The binder, a nanobody, covers a sheet of strands and the neighbouring loops on a TonB C-terminal domain-containing protein from an unclassified Flavobacterium. This surface mixes aromatic and aliphatic side chains with charged ones. The structures described here are computed, and so is every verdict on whether an edit strengthens, weakens or maintains binding.

Target sequence: MKTKLIPFLLFITLSCANCLAQSKSCDTIYDSKEIKAHYKKGELELNKFVIKQLLPIIGQCKENSSISSLFMYLTIDSKGKIIDVRFTRAKLSETCKAELKKELLTMKGWQPAILNNQPVCSIYLLPIHCLKRQ

Starting nanobody: QVQLQESGGGLVQPGGSLRLSCAASGDISGIILVGWYRQSPGKQRELVATIDEDDSTSHVYSVKGRFTISRENAKNAWYLQMNSLKPEDTGVYYCHAVNEYLQESWGQGTQVTVSS

Predicted starting complex, target first:
């Protein structure tokens, strides 16, 4: 019966180690003048993602019909993964923010900022302009 | 266009405190994000903290619990309260603002020196 406890403790330890590694993925966030973080497929494909995947969410859960713009602050780590999203300018419910964040955190195809030929963490500012609802 | 001017830097002993100020002039109504950055000699400019127009803040791990970014009630100045200063905090501190058109403005910087 001791064998079951040992494998269980090892899995718990590995899970904790993985959590610690993820918590340190962006110890430093840089302002890179060389290469900024960007969507690999280009701005057109990024705009298509916004229109098809994000605007429907915003339209279903916005607090007021007068929202004309929303700014998202994407923290993009050195591996090109979005690890955090912040919102300003539009008053969104916490449920709406969580749904948008969930969609953004699953994105693939981001390239990190480059500084001194090394990928670094940075903030990407993504404006979303919505048609004003009368 | 926004003009930024930092002040409040200086020489301080380890464990001491400083309060940096960033005064803005020009079209400040369009600012959506303000940040403090620092640059140590021979290193790249790195983020320290941000505050958005909703007063939501973020601080990098190395300064959490020691530094606090804040905004003046009139929305024309921002502060960085720096406590428990370490020699590693030595550098030039820059105020950074981004407007709704994603135009960036930088101050000229203020020197912070933490010497043993």

Residues are numbered sequentially along each chain, not by an antibody scheme. At the outset, the nanobody's CDR1 and CDR3 rest on the target's F71, Y73, L125 and P127, while CDR2 meets the target's R86, T88 and R89. The framework lies along the target loop from T28 to D31. Each step edits the nanobody and is compared with the reference, the best design up to that point.

What does L33G, in CDR1, do to the starting design?

Result: The edit is predicted to improve binding, and the variant becomes the reference. Leucine packs against the target's Y73, which glycine hardly reaches. The backbone hydrogen bond of the binder's I32 moves from Y73 to the target's T88, and the binder's R45 gains one with the target's D31, while the binder's T50 and D54 lose hydrogen bonds. Any benefit may come from this resettling rather than from shedding the leucine contact.

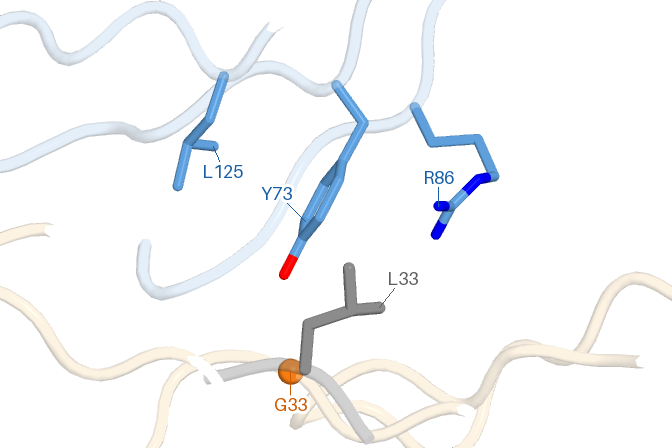
L33G near the target's Y73, R86 and L125, with the old side chain in gray, the new one in orange and target residues in blue. Only one of the repeated predictions is pictured each time, with dashes for its possible hydrogen bonds; only those that persist from model to model count as bonds in the text.

What happens with S58A, in CDR2?

Result: Predicted affinity is higher, so the edit is kept. Serine only grazes the target's R86, whereas alanine packs against the target's L20. The binder's L47 also reaches L20, and its H59 pairs backbones with the target's N18, although its D52 loses a salt bridge to R86. A small nonpolar side chain plausibly lets this stretch of the target lie closer.

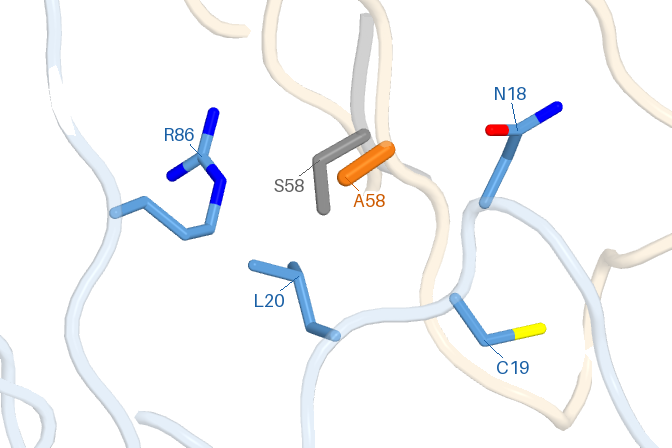
S58A beside the target's N18, C19, L20 and R86.

How do I32T in CDR1 and T57I in CDR2 fare together?

Result: The pair is expected to hurt badly, and the reference stands. The variant has no reliable modelled placement on the target. In the reference, I32 nestles against the target's F71, T88 and L125, while T57 just brushes the target's N18. A smaller, more polar threonine at that nonpolar spot is the likelier cause, but this step cannot separate the edits.

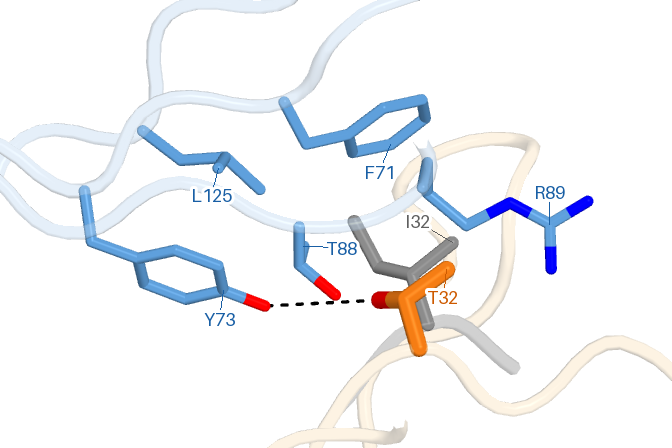
I32T with the target's F71, Y73, T88, R89 and L125.

What comes of E53D with A58D, both in CDR2?

Result: These edits are predicted to destabilize the complex and are dropped. D53 keeps glutamate's salt bridge to the target's R89 and adds hydrogen bonds to the target's T88 and the R89 backbone. D58 trades alanine's contact with the target's L20 for one with R86, and sits near the like charge of the target's D84. The backbone pairing of the binder's H59 with the target's N18 also goes. Repulsion at position 58 may outweigh the gains at 53, though neither edit is tested alone.

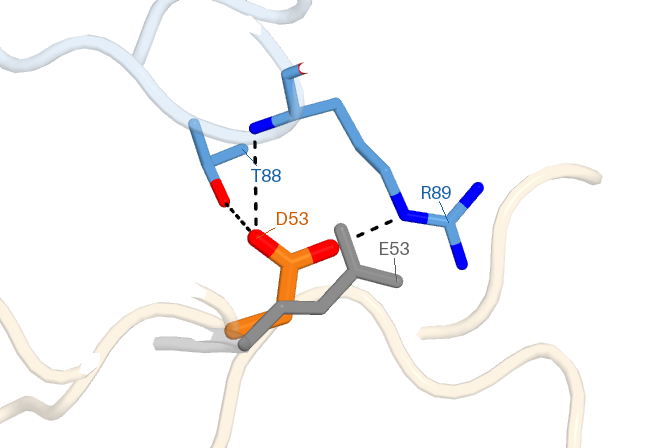
E53D next to the target's T88 and R89.

What about E53M on its own?

Result: Predicted affinity is lower, leaving the reference in place. Methionine lies against the target's R89 but cannot form the salt bridge that glutamate makes. A new contact between the binder's A58 and the target's R86 evidently does not compensate, which suggests that negative charge matters at position 53.

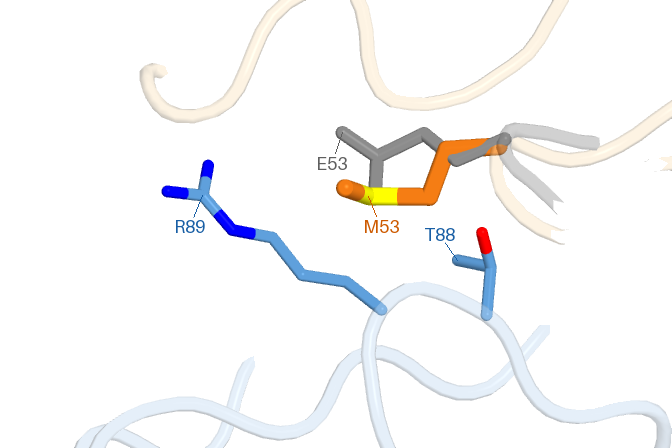
E53M alongside the target's T88 and R89.

What follows from D52H in CDR2 and E100H in CDR3?

Result: The combination is predicted to impair binding severely and is discarded. In the reference, D52 rests on the target's T88, and E100 lies against the target's F71 while forming a salt bridge with R89. With the histidines, no dependable bound arrangement emerges. Lost charge pairing or the bulk of the rings could be responsible.

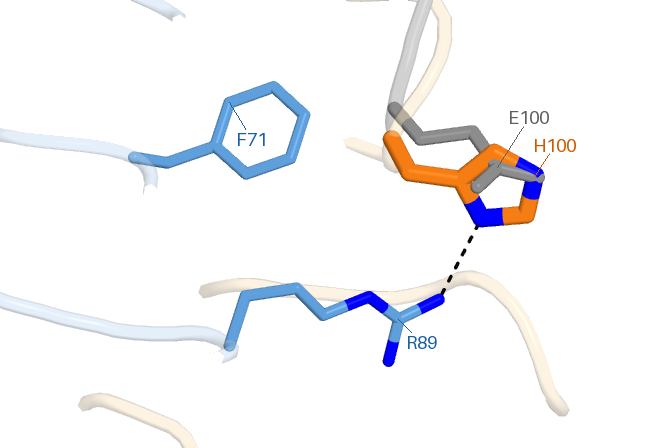
E100H near the target's F71 and R89.

How does H59M, in CDR2, compare with the reference?

Result: Predicted affinity is about the same, and histidine stays. Both residues hydrogen-bond through their backbone to the backbone of the target's N18 and L20. Such pairing needs no particular side chain, which probably explains the tolerance.

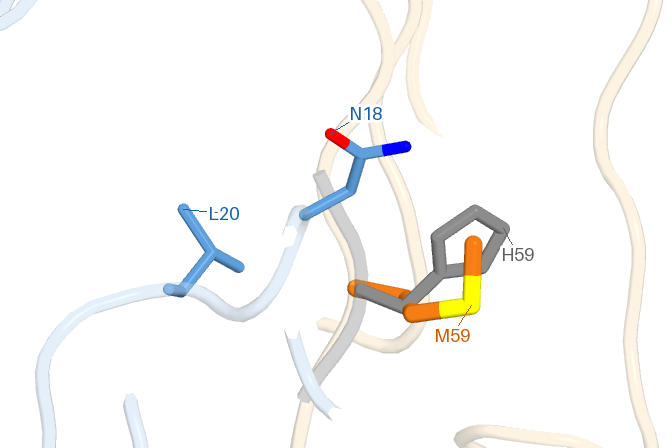
H59M with the target's N18 and L20.

What is the effect of I31K, D52K and E104D, one in each CDR?

Result: Together they are expected to hurt greatly, and none is kept. No trustworthy placement is found for this variant. In the reference, the binder's I31 skims the target's R89 and its D52 touches the target's T88. Its E104 forms a salt bridge with the target's K36, close to the like charge of the target's D31. Lysines near the target's arginines would plausibly be repelled, though the shorter acid at 104 may also contribute.

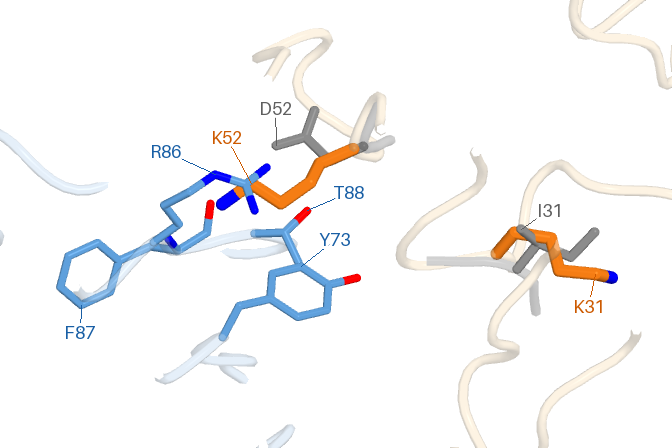
D52K and I31K, with the variant laid onto the earlier design's pose, near the target's Y73, R86, F87 and T88.

What do I32L in CDR1 and E100F and L102F in CDR3 bring?

Result: Predicted affinity falls sharply, so the reference holds. All the replaced residues touch the target's F71, with L102 also covering its L125 and P127. The variant cannot be placed with confidence. Reshaping the side chains around one aromatic ring may spoil their fit, and phenylalanine at 100 cannot keep the salt bridge to the target's R89. The blame cannot be divided among the edits.

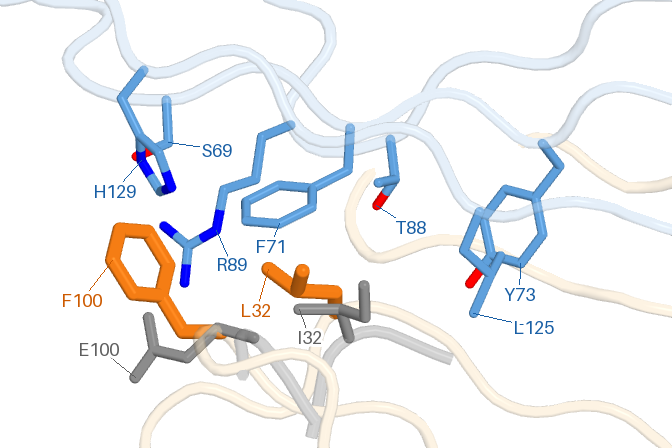
I32L and E100F among the target's S69, F71, Y73, T88, R89, L125 and H129.

What does L102S, in CDR3, do alone?

Result: The edit is predicted to leave binding roughly unchanged and is not adopted. Serine loses leucine's contact with the target's F71 and only grazes L125 and P127, and the binder's V98 comes away from L125 too. The contacts do not explain why giving up this packing costs so little.

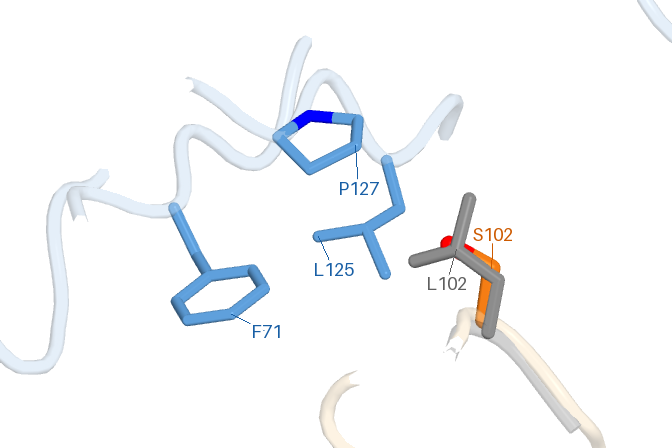
L102S facing the target's F71, L125 and P127.

Does G30Q, in CDR1, make a difference?

Result: It is expected neither to help nor to hurt, and the reference is retained. Glycine and glutamine alike make only glancing contact with the target's R89, so the added side chain seems to find no partner.

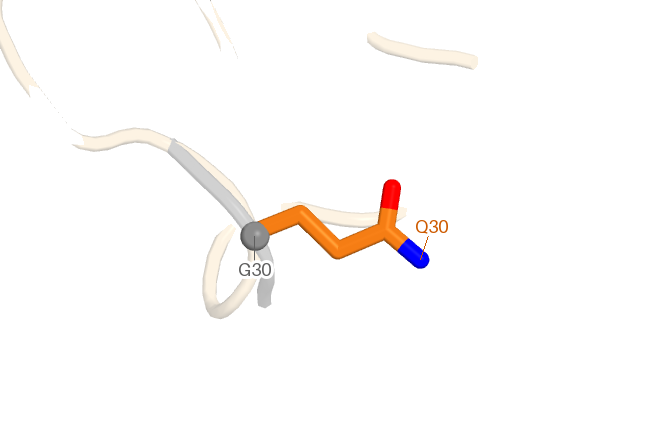
G30Q, with no target residue close enough to be drawn.

How do D52A and S56D, both in CDR2, turn out?

Result: The pair is predicted to stabilize the complex, and this variant is the new reference. Alanine rests on the target's T88 just as aspartate does. S56 has no consistent partner, but D56 forms a salt bridge with the target's R86, which also gains a hydrogen bond from the binder's T57 backbone and packing from its A58. The acid seems better placed at 56 than at 52, although the edits are only judged together.

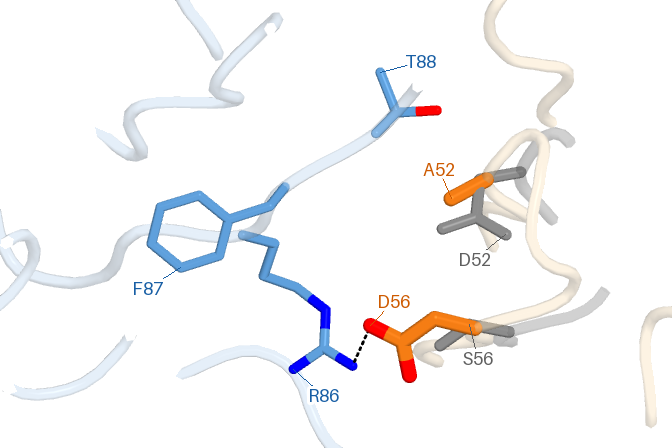
D52A and S56D beside the target's R86, F87 and T88.

What happens when G30S and G33L in CDR1 join L102M in CDR3?

Result: The set is expected to help, and all its edits are carried forward. S30, like glycine, merely skims the target's R89, but the neighbouring binder residue S29 gains a backbone hydrogen bond to it. L33 restores the packing on the target's Y73, and M102 covers the target's F71, L125 and P127 as leucine does. The binder's T57 loses its hydrogen bond to R86. No single edit can be credited, and since removing L33 is favored earlier, its value may depend on its surroundings.

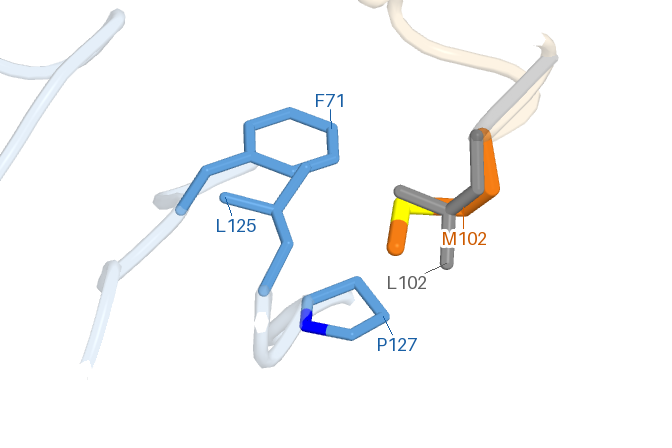
L102M against the target's F71, L125 and P127.

What comes of I31L in CDR1, T50D in CDR2 and E100F in CDR3?

Result: Predicted affinity is far lower, and the edits are set aside. L31 loses isoleucine's faint contact with the target's R89. T50 only brushes the target's Y73 and I123, whereas D50 makes a salt bridge with R86. F100 spreads over the target's S69, F71, R89 and H129 but gives up the salt bridge to R89. The nanobody shifts, breaking the binder's I32 contacts with the target's T88 and its S29 hydrogen bond to R89. The new contacts apparently do not repay this disturbance of CDR1.

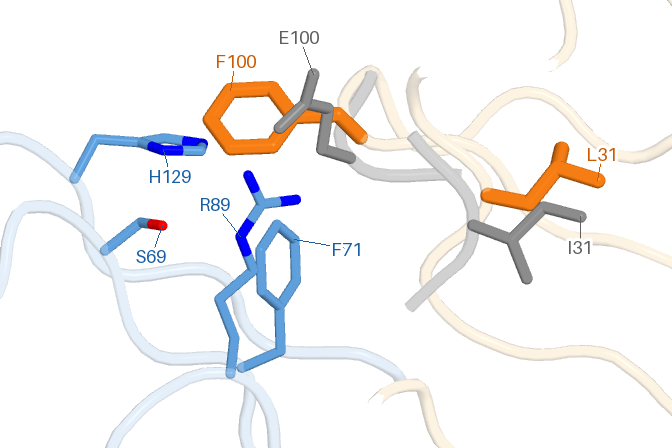
E100F and I31L near the target's S69, F71, R89 and H129.

How does A58W, in CDR2, fare?

Result: The edit is predicted to impair binding, so alanine remains. Tryptophan keeps the contact with the target's R86 and extends to the target's I29. Other contacts appear nearby, but the binder's R45 no longer packs on the target's D31. The large ring may nudge the framework against the target's loop in an unfavorable way, though the contacts alone do not settle this.

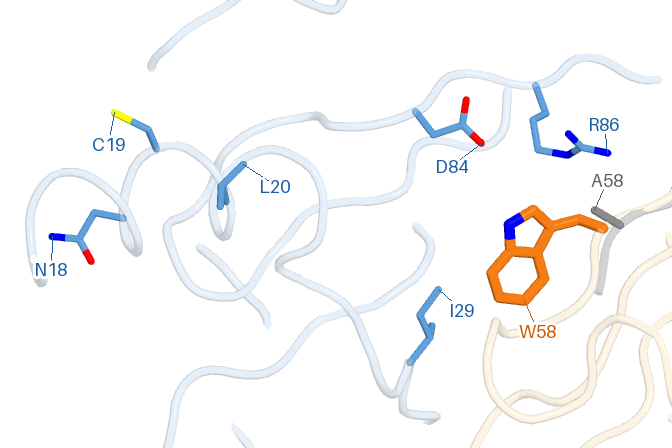
A58W among the target's N18, C19, L20, I29, D84 and R86.

What about I28V in CDR1 with Y101R in CDR3?

Result: Predicted affinity holds about level, and the reference is unchanged. Neither binder position is in regular contact with the target before or after, which fits the lack of effect even with a new positive charge.

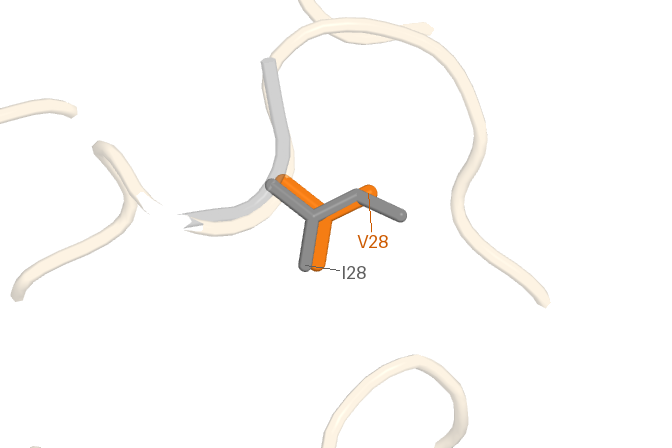
I28V, with no target residue near enough to be shown.

What does I32Q, in CDR1, do by itself?

Result: It is predicted to destabilize the complex severely and is rejected. Isoleucine packs on the target's F71, T88 and R89, with a backbone hydrogen bond to T88. Glutamine still touches F71 and R89 but loses its hold on T88 entirely. This position appears to need isoleucine's branched nonpolar shape, consistent with the poor showing of the variants carrying threonine or leucine there.

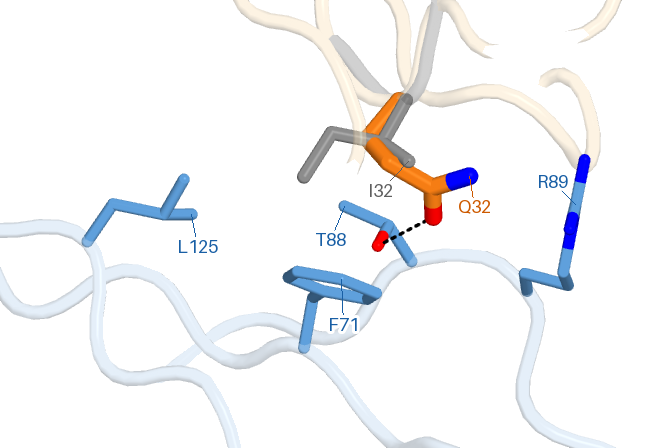
I32Q with the target's F71, T88, R89 and L125.

The best design overall carries G30S, D52A, S56D, S58A and L102M, with leucine back at position 33. Its predicted binding is far better than that of the starting nanobody, and its interface is modelled with confidence.

Final nanobody: QVQLQESGGGLVQPGGSLRLSCAASGDISSIILVGWYRQSPGKQRELVATIAEDDDTAHVYSVKGRFTISRENAKNAWYLQMNSLKPEDTGVYYCHAVNEYMQESWGQGTQVTVSS

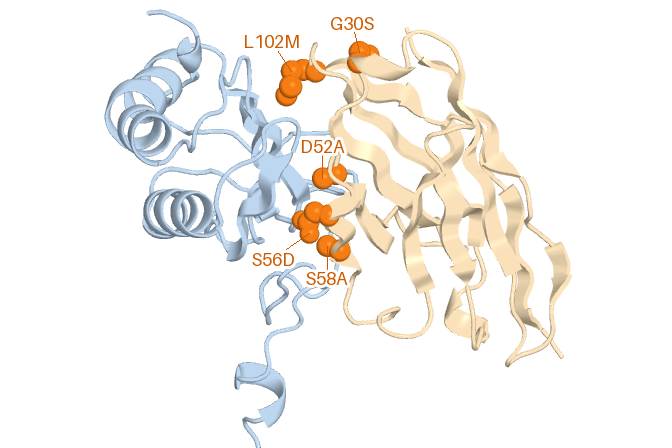
The whole final complex, with the target in pale blue, the binder in pale orange and the side chains that differ from the start as orange spheres.

What does this target want from a binder?

The predictions favor isoleucine at binder position 32, seated against the target's F71 and T88, and acids facing the target's arginines. The binder's E53 and E100 pair with R89, and its D56 with R86. The evidence is most direct for I32 and E53, since positions 56 and 100 change only alongside other edits. Small side chains, here alanines, suit binder positions 52 and 58. The binder's L33, V98 and M102 cover the target's Y73, L125 and P127, although positions 33 and 102 also tolerate small residues. The framework, never edited, holds the target's T28 to D31 loop through Y37, Q44 to L47 and W106.

The predictions argue against a polar residue at binder position 32, loss of the acid at 53 and a bulky ring at 58. They also disfavor the combinations that replace E100, put histidine or lysine at 52, or bring an acid close to the target's D84. Binder positions 28, 30, 59 and 101 appear permissive, and extra contacts alone are no guarantee of higher predicted affinity.